# Substitutions in a nanobody directed at a Veg family protein

## Starting design

The starting design is a 113-residue nanobody (VHH), modelled against a Veg family protein from Bacillota.

Target sequence: MGKSNITDIRQHLEGHVGNKVQISANKGRKRIVLQEGVLESTYPCVFMVRVKEDRGSYEHQVTYMYSDVLTEDVVIEFV

Starting nanobody sequence: QVQLQESGGGLVQPGGSLRLSCAASGTTVRFIGMGWYRQAPGKERELVASILRNLPPAYAESVEGRFTISRDNVKNTLYLQMNSLKPEDTAMYYCRDWRSGSWGQGTQVTVSS

Backbone model:
């Protein structure tokens, strides 16, 4: 049933592709914002966020695992 | 470690409404996400509505616009408001807590004239 939890997270995020998101990580006992970007795509085990840096002059994609969302190692929030 | 109990199912005419509840008890650390699922006889269980953290709810295409999922954080209760019910909505409905992987026992919804 662990696989179905990941599939459920993917299914939820599929409905929100194109939305602006904030990605955070827990570092020790503090939450640190890692990225802000657009939820671009969902794959079976990972999703991708398109991130703009340097005031938009540089864009790249960052991947995150659904399993890390489940454990809260990575926190995704809509902005 | 998490106990889930669904309620609110029953027999309703087409076009009617029902509100399902899923009460969570036991030890929970932090809310990640929960979903409502349904399984009709001879079919696989399918996710119909979900809440993931503070993200907007997500719905299966077959129920979008008719069903509304919500959660009461104080009561630790997940709800599914089902409006404009159709015979094809007939199924056993289950809730699931994603952090623990726990399932409820289910509540039967039957839509028949």
């Amino acid at each position: 049933m662990g696989k179905s939890n990941i599939t459920d997270i993917r299914q939820h995020l599929e409905g929100h592709v194109g939305n602006k998101v904030q990605i955070s990580a827990n570092k020790g006992r503090k939450r640190i914002v890692l990225q802000e970007g657009v939820l671009e795509s969902t794959y079976p085990c990972v999703f991708m966020v398109r991130v703009k840096e340097d005031r938009g002059s540089y864009e790249h994609q960052v991947t995150y695992m659904y399993s890390d969302v489940l454990t809260e190692d990575v926190v995704i929030e809509f902005v | 470690q998490v106990q889930l109990q669904e309620s609110g199912g029953g027999l309703v005419q087409p076009g009617g409404s029902l509100r399902l509840s899923c009460a969570a008890s036991g030890t929970t650390v932090r809310f990640i996400g929960m979903g409502w699922y349904r399984q009709a006889p001879g079919k696989e269980r399918e996710l119909v509505a979900s809440i993931l953290r503070n993200l907007p709810p997500a719905y299966a295409e077959s129920v979008e616009g008719r069903f509304t999922i919500s959660r009461d954080n104080v009561k630790n209760t997940l709800y599914l408001q089902m409006n404009s019910l159709k015979p094809e909505d007939t199924a056993m409905y289950y809730c699931r807590d994603w952090r623990s992987g726990s399932w409820g026992q289910g509540t039967q919804v039957t839509v028949s004239s």

Numbering is sequential along each chain and follows no antibody scheme. All structures and binding outcomes are computed predictions, with no experimental measurement behind them.

The nanobody lies along the target's N-terminal helical region. Its framework residues Y37 and L47 and its CDR3 residues R96 and W98 gather around target D8. CDR2 covers target H12, L13 and H16 and reaches the strand bearing I76, E77 and F78. Binder R30, R53 and R99 form salt bridges with E72, in a target loop.

Each design is compared with the template, the best design up to that point. Substitutions are always in the binder.

## Design 1: A58N

A58, in CDR2, rests against target H12. In the computational screen, A58N is predicted to leave binding about unchanged. The asparagine keeps that contact and adds a hydrogen bond to the backbone of target Q11, while binder P57 loses its backbone hydrogen bond to target H16. Gain and loss may cancel, and the template stays.

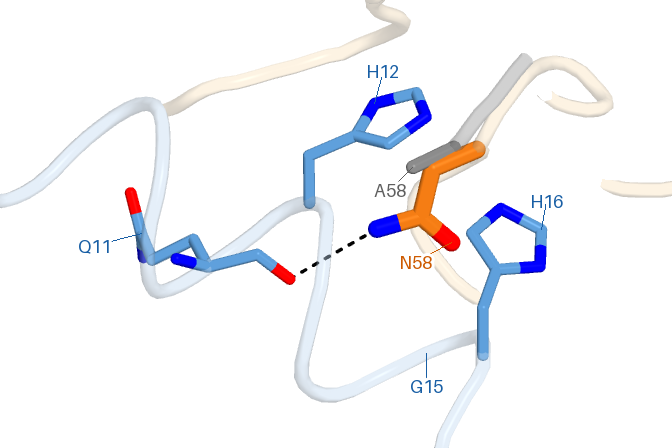
A58N near target Q11, H12, G15 and H16, with the old side chain gray, the new one orange and target residues blue. Throughout, dashed lines are the polar contacts of just the one model drawn; the discussion ignores those that don't recur across predictions.

## Design 2: L52N

L52, also in CDR2, lies against target H12 and L13. Scored against the template, the L52N variant has far worse predicted binding and is dropped. The model cannot place it on the target reliably, so its contacts are unknown. A polar amide is probably a poor replacement for leucine on this partly hydrophobic surface.

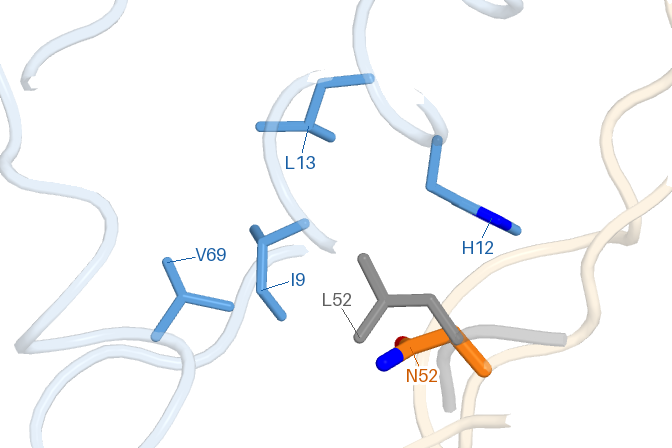
L52N with target I9, H12, L13 and V69.

## Design 3: A58E

This design puts an acid in place of the alanine beside target H12. Per the model, A58E probably leaves recognition of the target intact. The glutamate touches target H12, G15 and H16 and hydrogen-bonds to H16, but binder P57 again loses its bond to that histidine. Position 58 appears to accept larger polar side chains with little net effect. The template is unchanged.

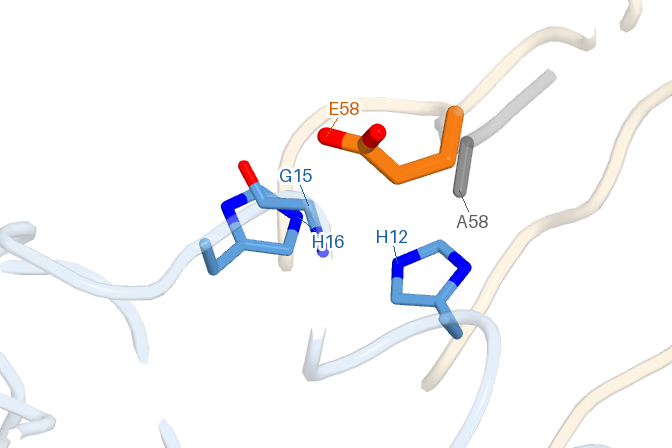
A58E with target H12, G15 and H16.

## Design 4: S50G

S50, in CDR2, hydrogen-bonds to target H12. The screen predicts that S50G greatly weakens binding, and it is not kept. No dependable complex emerges. This particular template may rely on the serine, either for its hydrogen bond or to restrain the start of CDR2.

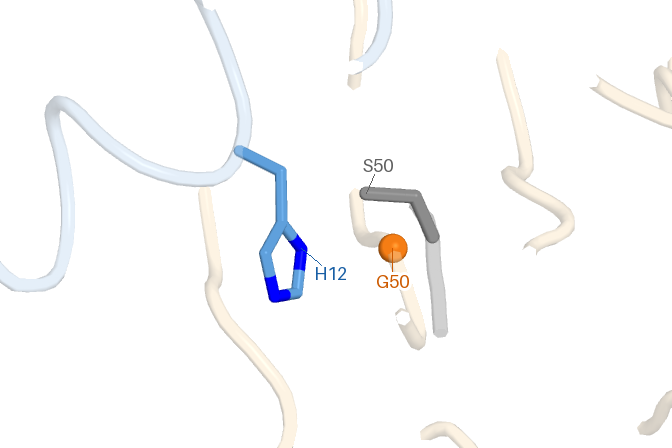
S50G with target H12.

## Design 5: R96K

R96, in CDR3, forms a salt bridge with target D8 and hydrogen bonds with S4 and N5. The R96K variant is judged better in predicted binding and becomes the template.

Lysine keeps the same interactions. Elsewhere, binder N54 meets target E77, binder W98 meets target H12, and binder R53 is no longer close to the like-charged target R31. These shifts also occur in the neutral design 1, so the contacts do not explain the gain. The slimmer lysine may simply fit better against the helix.

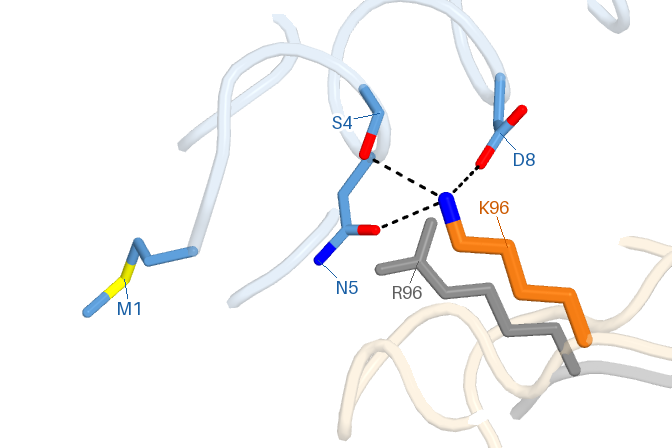
R96K with target M1, S4, N5 and D8.

## Design 6: L55M and A58N

In CDR2, L55 lies across target I76, E77 and F78, while A58 touches target H12. Per the model, L55M with A58N probably enhances recognition, and both are carried forward.

M55 covers the same strand residues, and N58 again bonds to the backbone of target Q11. Binder N54 gains a backbone-to-backbone hydrogen bond with target F78, although CDR1 loses some contact with target L70 and E72. Flexible methionine may let CDR2 settle closer to the strand. A58N was neutral on the earlier template, but L55M is not tested alone, so the credit stays with the pair.

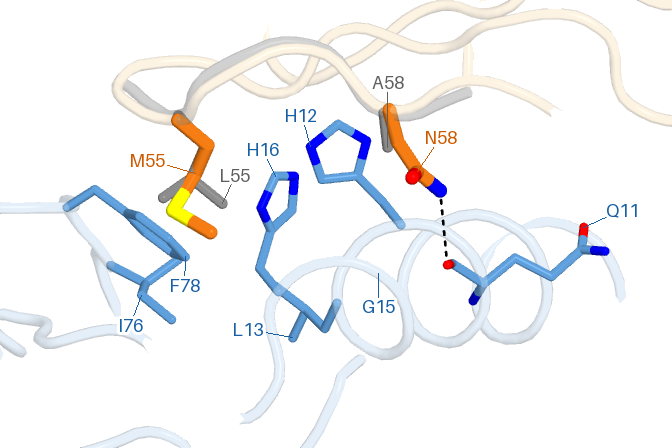
L55M and A58N with target Q11, H12, L13, G15, H16, I76 and F78.

## Design 7: R30Y

R30, in CDR1, forms a salt bridge with target E72. In the screen, R30Y is predicted to make little difference to binding. The tyrosine lies against E72 and hydrogen-bonds to it, which suggests that a neutral donor can stand in for the charge, perhaps because binder R53 also pairs with this acid. The template retains R30.

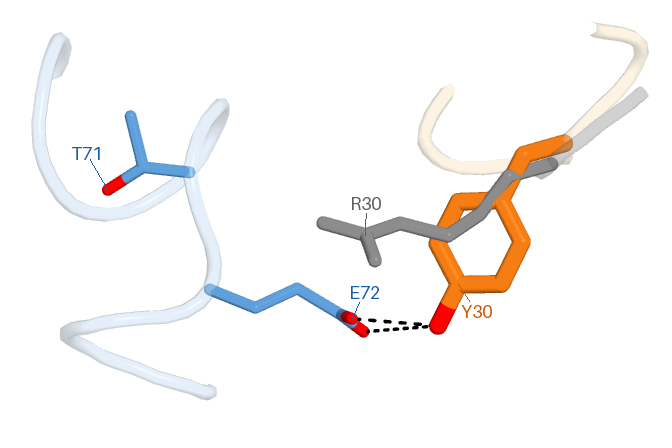
R30Y with target T71 and E72.

## Design 8: R53K and N54G

In the current template, R53 forms a salt bridge with target E72, and N54 touches target E77 while bonding backbone to backbone with F78. Set against that template, the variant with R53K and N54G has better predicted binding and replaces it.

K53 keeps the salt bridge, and G54 keeps the backbone bond while giving up the E77 contact. Hydrophobic contacts appear between binder I32 and target L70, binder L52 and target L13, and binder M55 and target V21. Glycine's backbone freedom could let the loop seat more closely, though the lysine may contribute too.

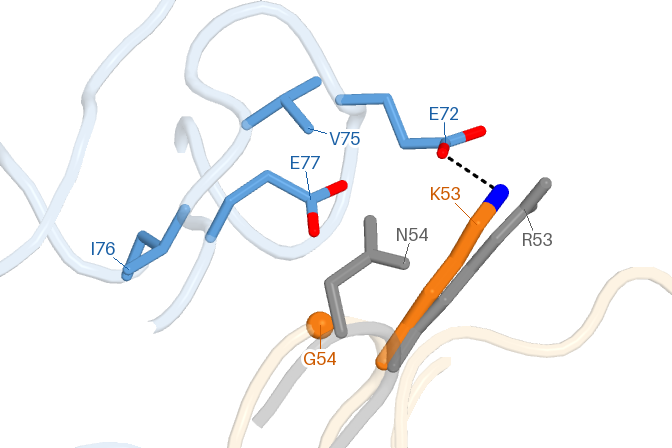
R53K and N54G with target E72, V75, I76 and E77.

## Design 9: P56N and G101L

P56, in CDR2, sits against target H16 and F78, and its backbone hydrogen-bonds to H12 and H16. G101, in CDR3, only grazes target N5. Per the model, P56N with G101L probably impairs recognition, so neither is kept.

N56 preserves the backbone bonds but no longer nestles against H16, and L101 reaches target S4 and N5. Binder L52 loses target L13, and binder P57 loses its bond to target H16. Removing the rigid proline may loosen CDR2, but the added bulk at 101 could also be responsible.

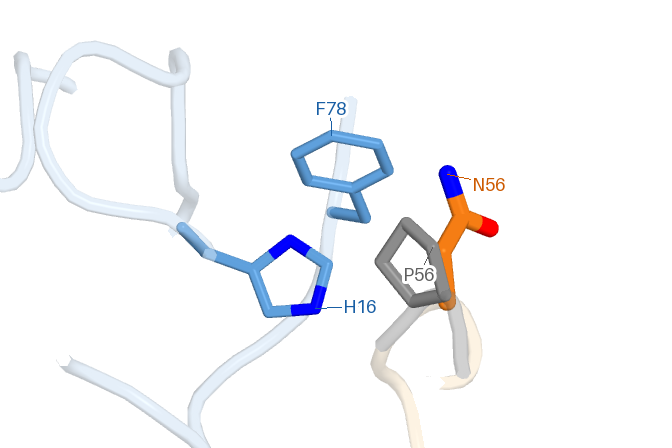
P56N with target H16 and F78.

## Design 10: G54D and P56F

G54 bonds to the backbone of target F78, and P56 rests on target H16 and F78. The screen predicts much weaker binding for G54D with P56F, and the template stands.

The backbone bonds survive, but D54 brings a negative charge next to target E77, and F56 loses the ring's close contact with H16. Binder L52 and M55 lose target L13 and V21, respectively. Charge repulsion and a reshaped loop are both plausible causes, and this design cannot separate them.

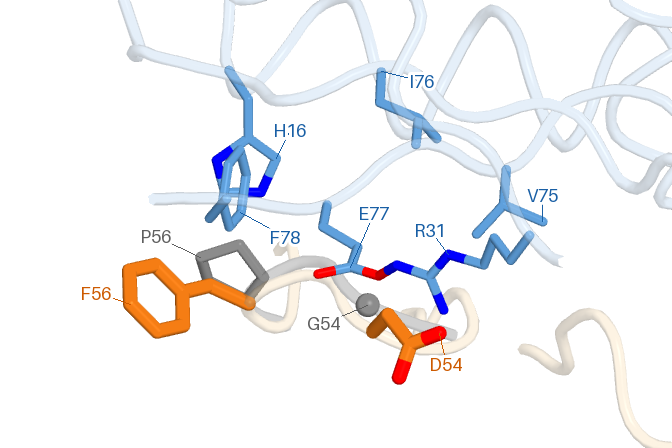
G54D and P56F with target H16, R31, V75, I76, E77 and F78.

## Design 11: G54N and W98F

G54 holds the backbone of target F78. W98, in CDR3, spans target D8, I9 and H12, with a backbone hydrogen bond to N5. The variant carrying G54N and W98F is judged worse in predicted binding and is set aside.

F98 keeps N5 and D8 but loses I9 and H12. N54 regains target E77, while the contacts with target L13 and V21 disappear, as they do with aspartate at 54. The smaller aromatic ring probably covers too little of the helix, and a side chain at 54 may also shift CDR2.

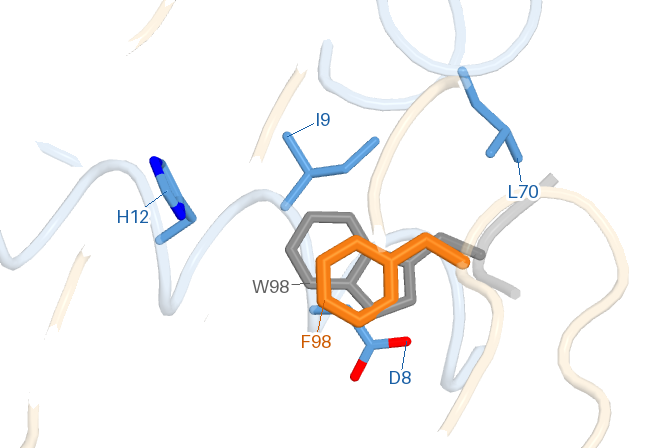
W98F with target D8, I9, H12 and L70.

## Design 12: L52F and K96R

L52 contacts target H12 and L13, while K96 pairs with target D8 and hydrogen-bonds to S4. Per the model, L52F with K96R probably impairs recognition, and the pair is not adopted.

F52 extends to target I9, V69 and I76, and R96 keeps the lysine's bonds. However, binder I32 loses target L70 and binder M55 loses target V21. The larger ring may push its neighbors away, but K96R also reverses an earlier predicted gain, so phenylalanine cannot be blamed alone.

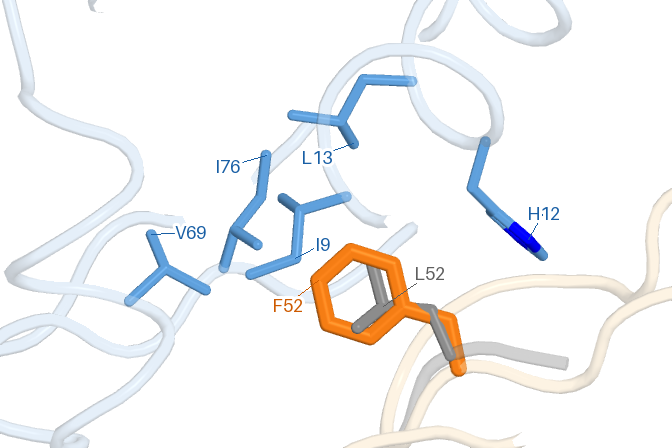
L52F with target I9, H12, L13, V69 and I76.

## Design 13: R99Y

In this template, R99 of CDR3 hydrogen-bonds to the backbone of target L70. The screen predicts essentially unchanged binding for R99Y. The tyrosine only brushes target N5 and L70, so the arginine's bond seems to contribute little. The template keeps R99.

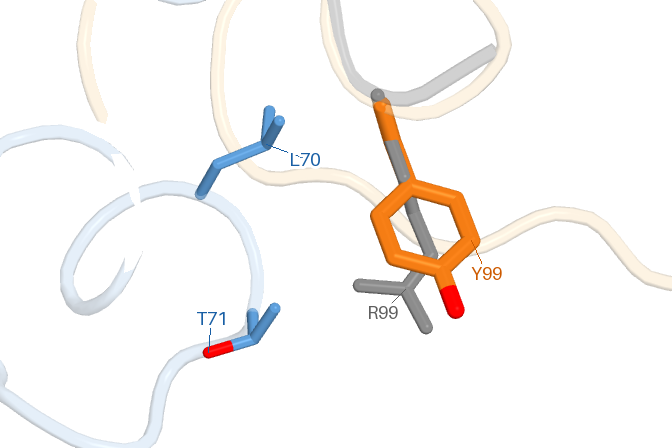
R99Y with target L70 and T71.

## Design 14: S50G

S50 still hydrogen-bonds to target H12, now in a template that differs from that of design 4. Here the S50G variant is judged roughly equivalent in predicted binding and is not carried forward.

Glycine leaves only a faint contact with H12. Among other rearrangements, binder L52 takes over target I9 from binder W98, and binder N58 loses its bond to target Q11. The substitutions adopted since design 4 may stabilize the complex enough to make the serine dispensable.

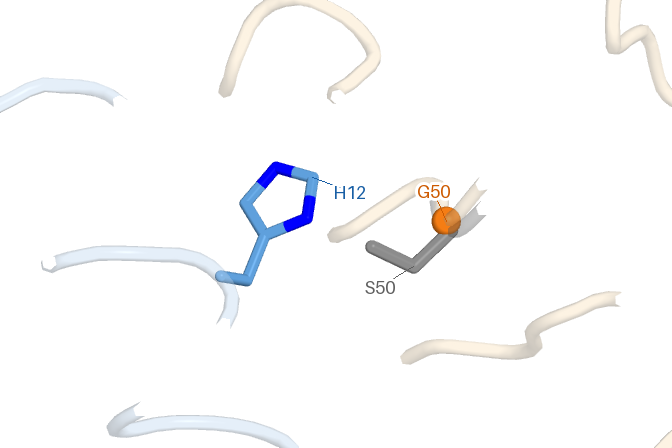
S50G with target H12.

## Design 15: L52V and R99Y

L52 rests on target H12 and L13, and R99 bonds to the backbone of target L70. Per the model, L52V with R99Y probably impairs recognition severely, and the template is retained.

V52 reaches only H12, and Y99 touches target M1. CDR2 shifts: M55 loses target V21 and gains H12, while N58 trades target Q11 for H12 and H16. Because R99Y alone is neutral on this template, valine is the likelier cause, presumably being too short to reach L13.

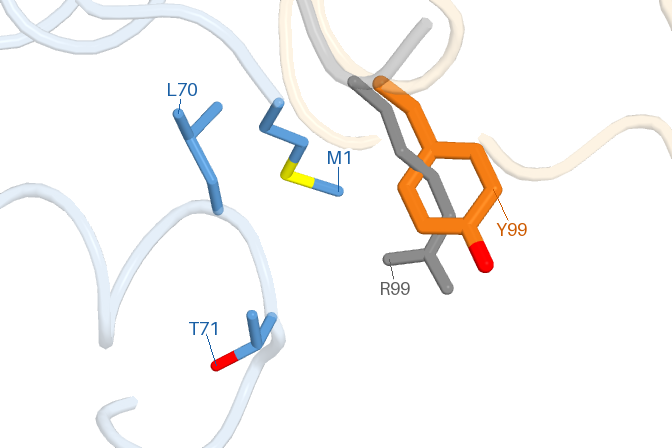
R99Y with target M1, L70 and T71.

## Design 16: P56Y and W98T

P56 lies against target H16 and F78, and W98 covers target D8, I9 and H12. In the screen, P56Y with W98T is predicted to weaken binding sharply, and it is discarded. The model finds no trustworthy arrangement of the complex. Losing both the proline's rigidity and the tryptophan's broad surface could explain this, although their shares are unknown.

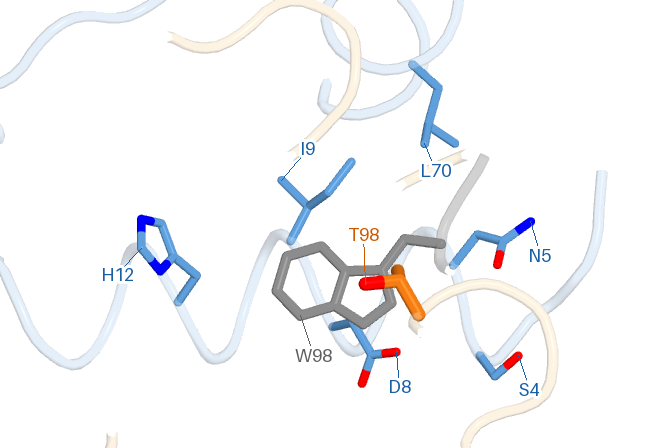
W98T with target S4, N5, D8, I9, H12 and L70.

## Resulting design

The best design overall is design 8, which carries R53K, N54G, L55M, A58N and R96K. Its predicted binding is far better than that of the starting design, and its interface is modelled with confidence.

Final nanobody sequence: QVQLQESGGGLVQPGGSLRLSCAASGTTVRFIGMGWYRQAPGKERELVASILKGMPPNYAESVEGRFTISRDNVKNTLYLQMNSLKPEDTAMYYCKDWRSGSWGQGTQVTVSS

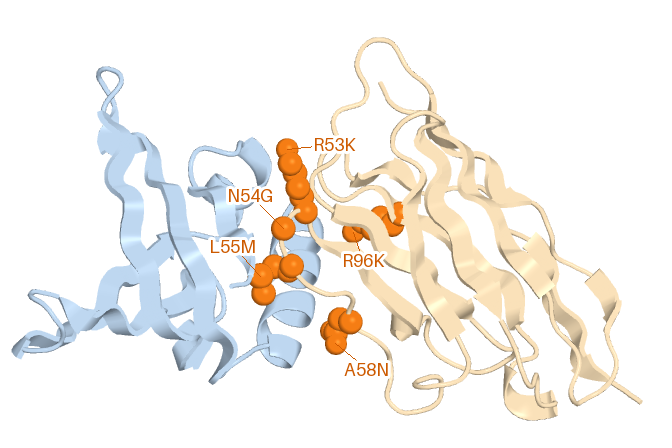
The whole final complex, with the target pale blue, the binder pale orange and side chains that differ from the start as orange spheres.

## What the predictions favor against this target

The predictions favor a CDR2 that fits closely between the target's N-terminal helical region and its I76–F78 strand. Leucine at binder position 52 suits target H12 and L13, and methionine at 55 reaches L13, H16, V21, I76 and F78. Glycine at 54 and proline at 56 accompany the best fit, with backbone hydrogen bonds to target F78 and to H12 and H16, respectively.

Target D8 is best met by lysine at 96, supported by Y37, with tryptophan at 98 covering target D8, I9 and H12. Lysine at 53 pairs with target E72. Positions 30, 58 and 99 tolerate the alternatives tried, while the need for serine at 50 depends on the template.

The predictions argue against a polar or shorter side chain at 52. They also disfavor an acid at 54 beside target E77, replacement of P56 and a smaller residue at 98, although that evidence comes only from paired substitutions.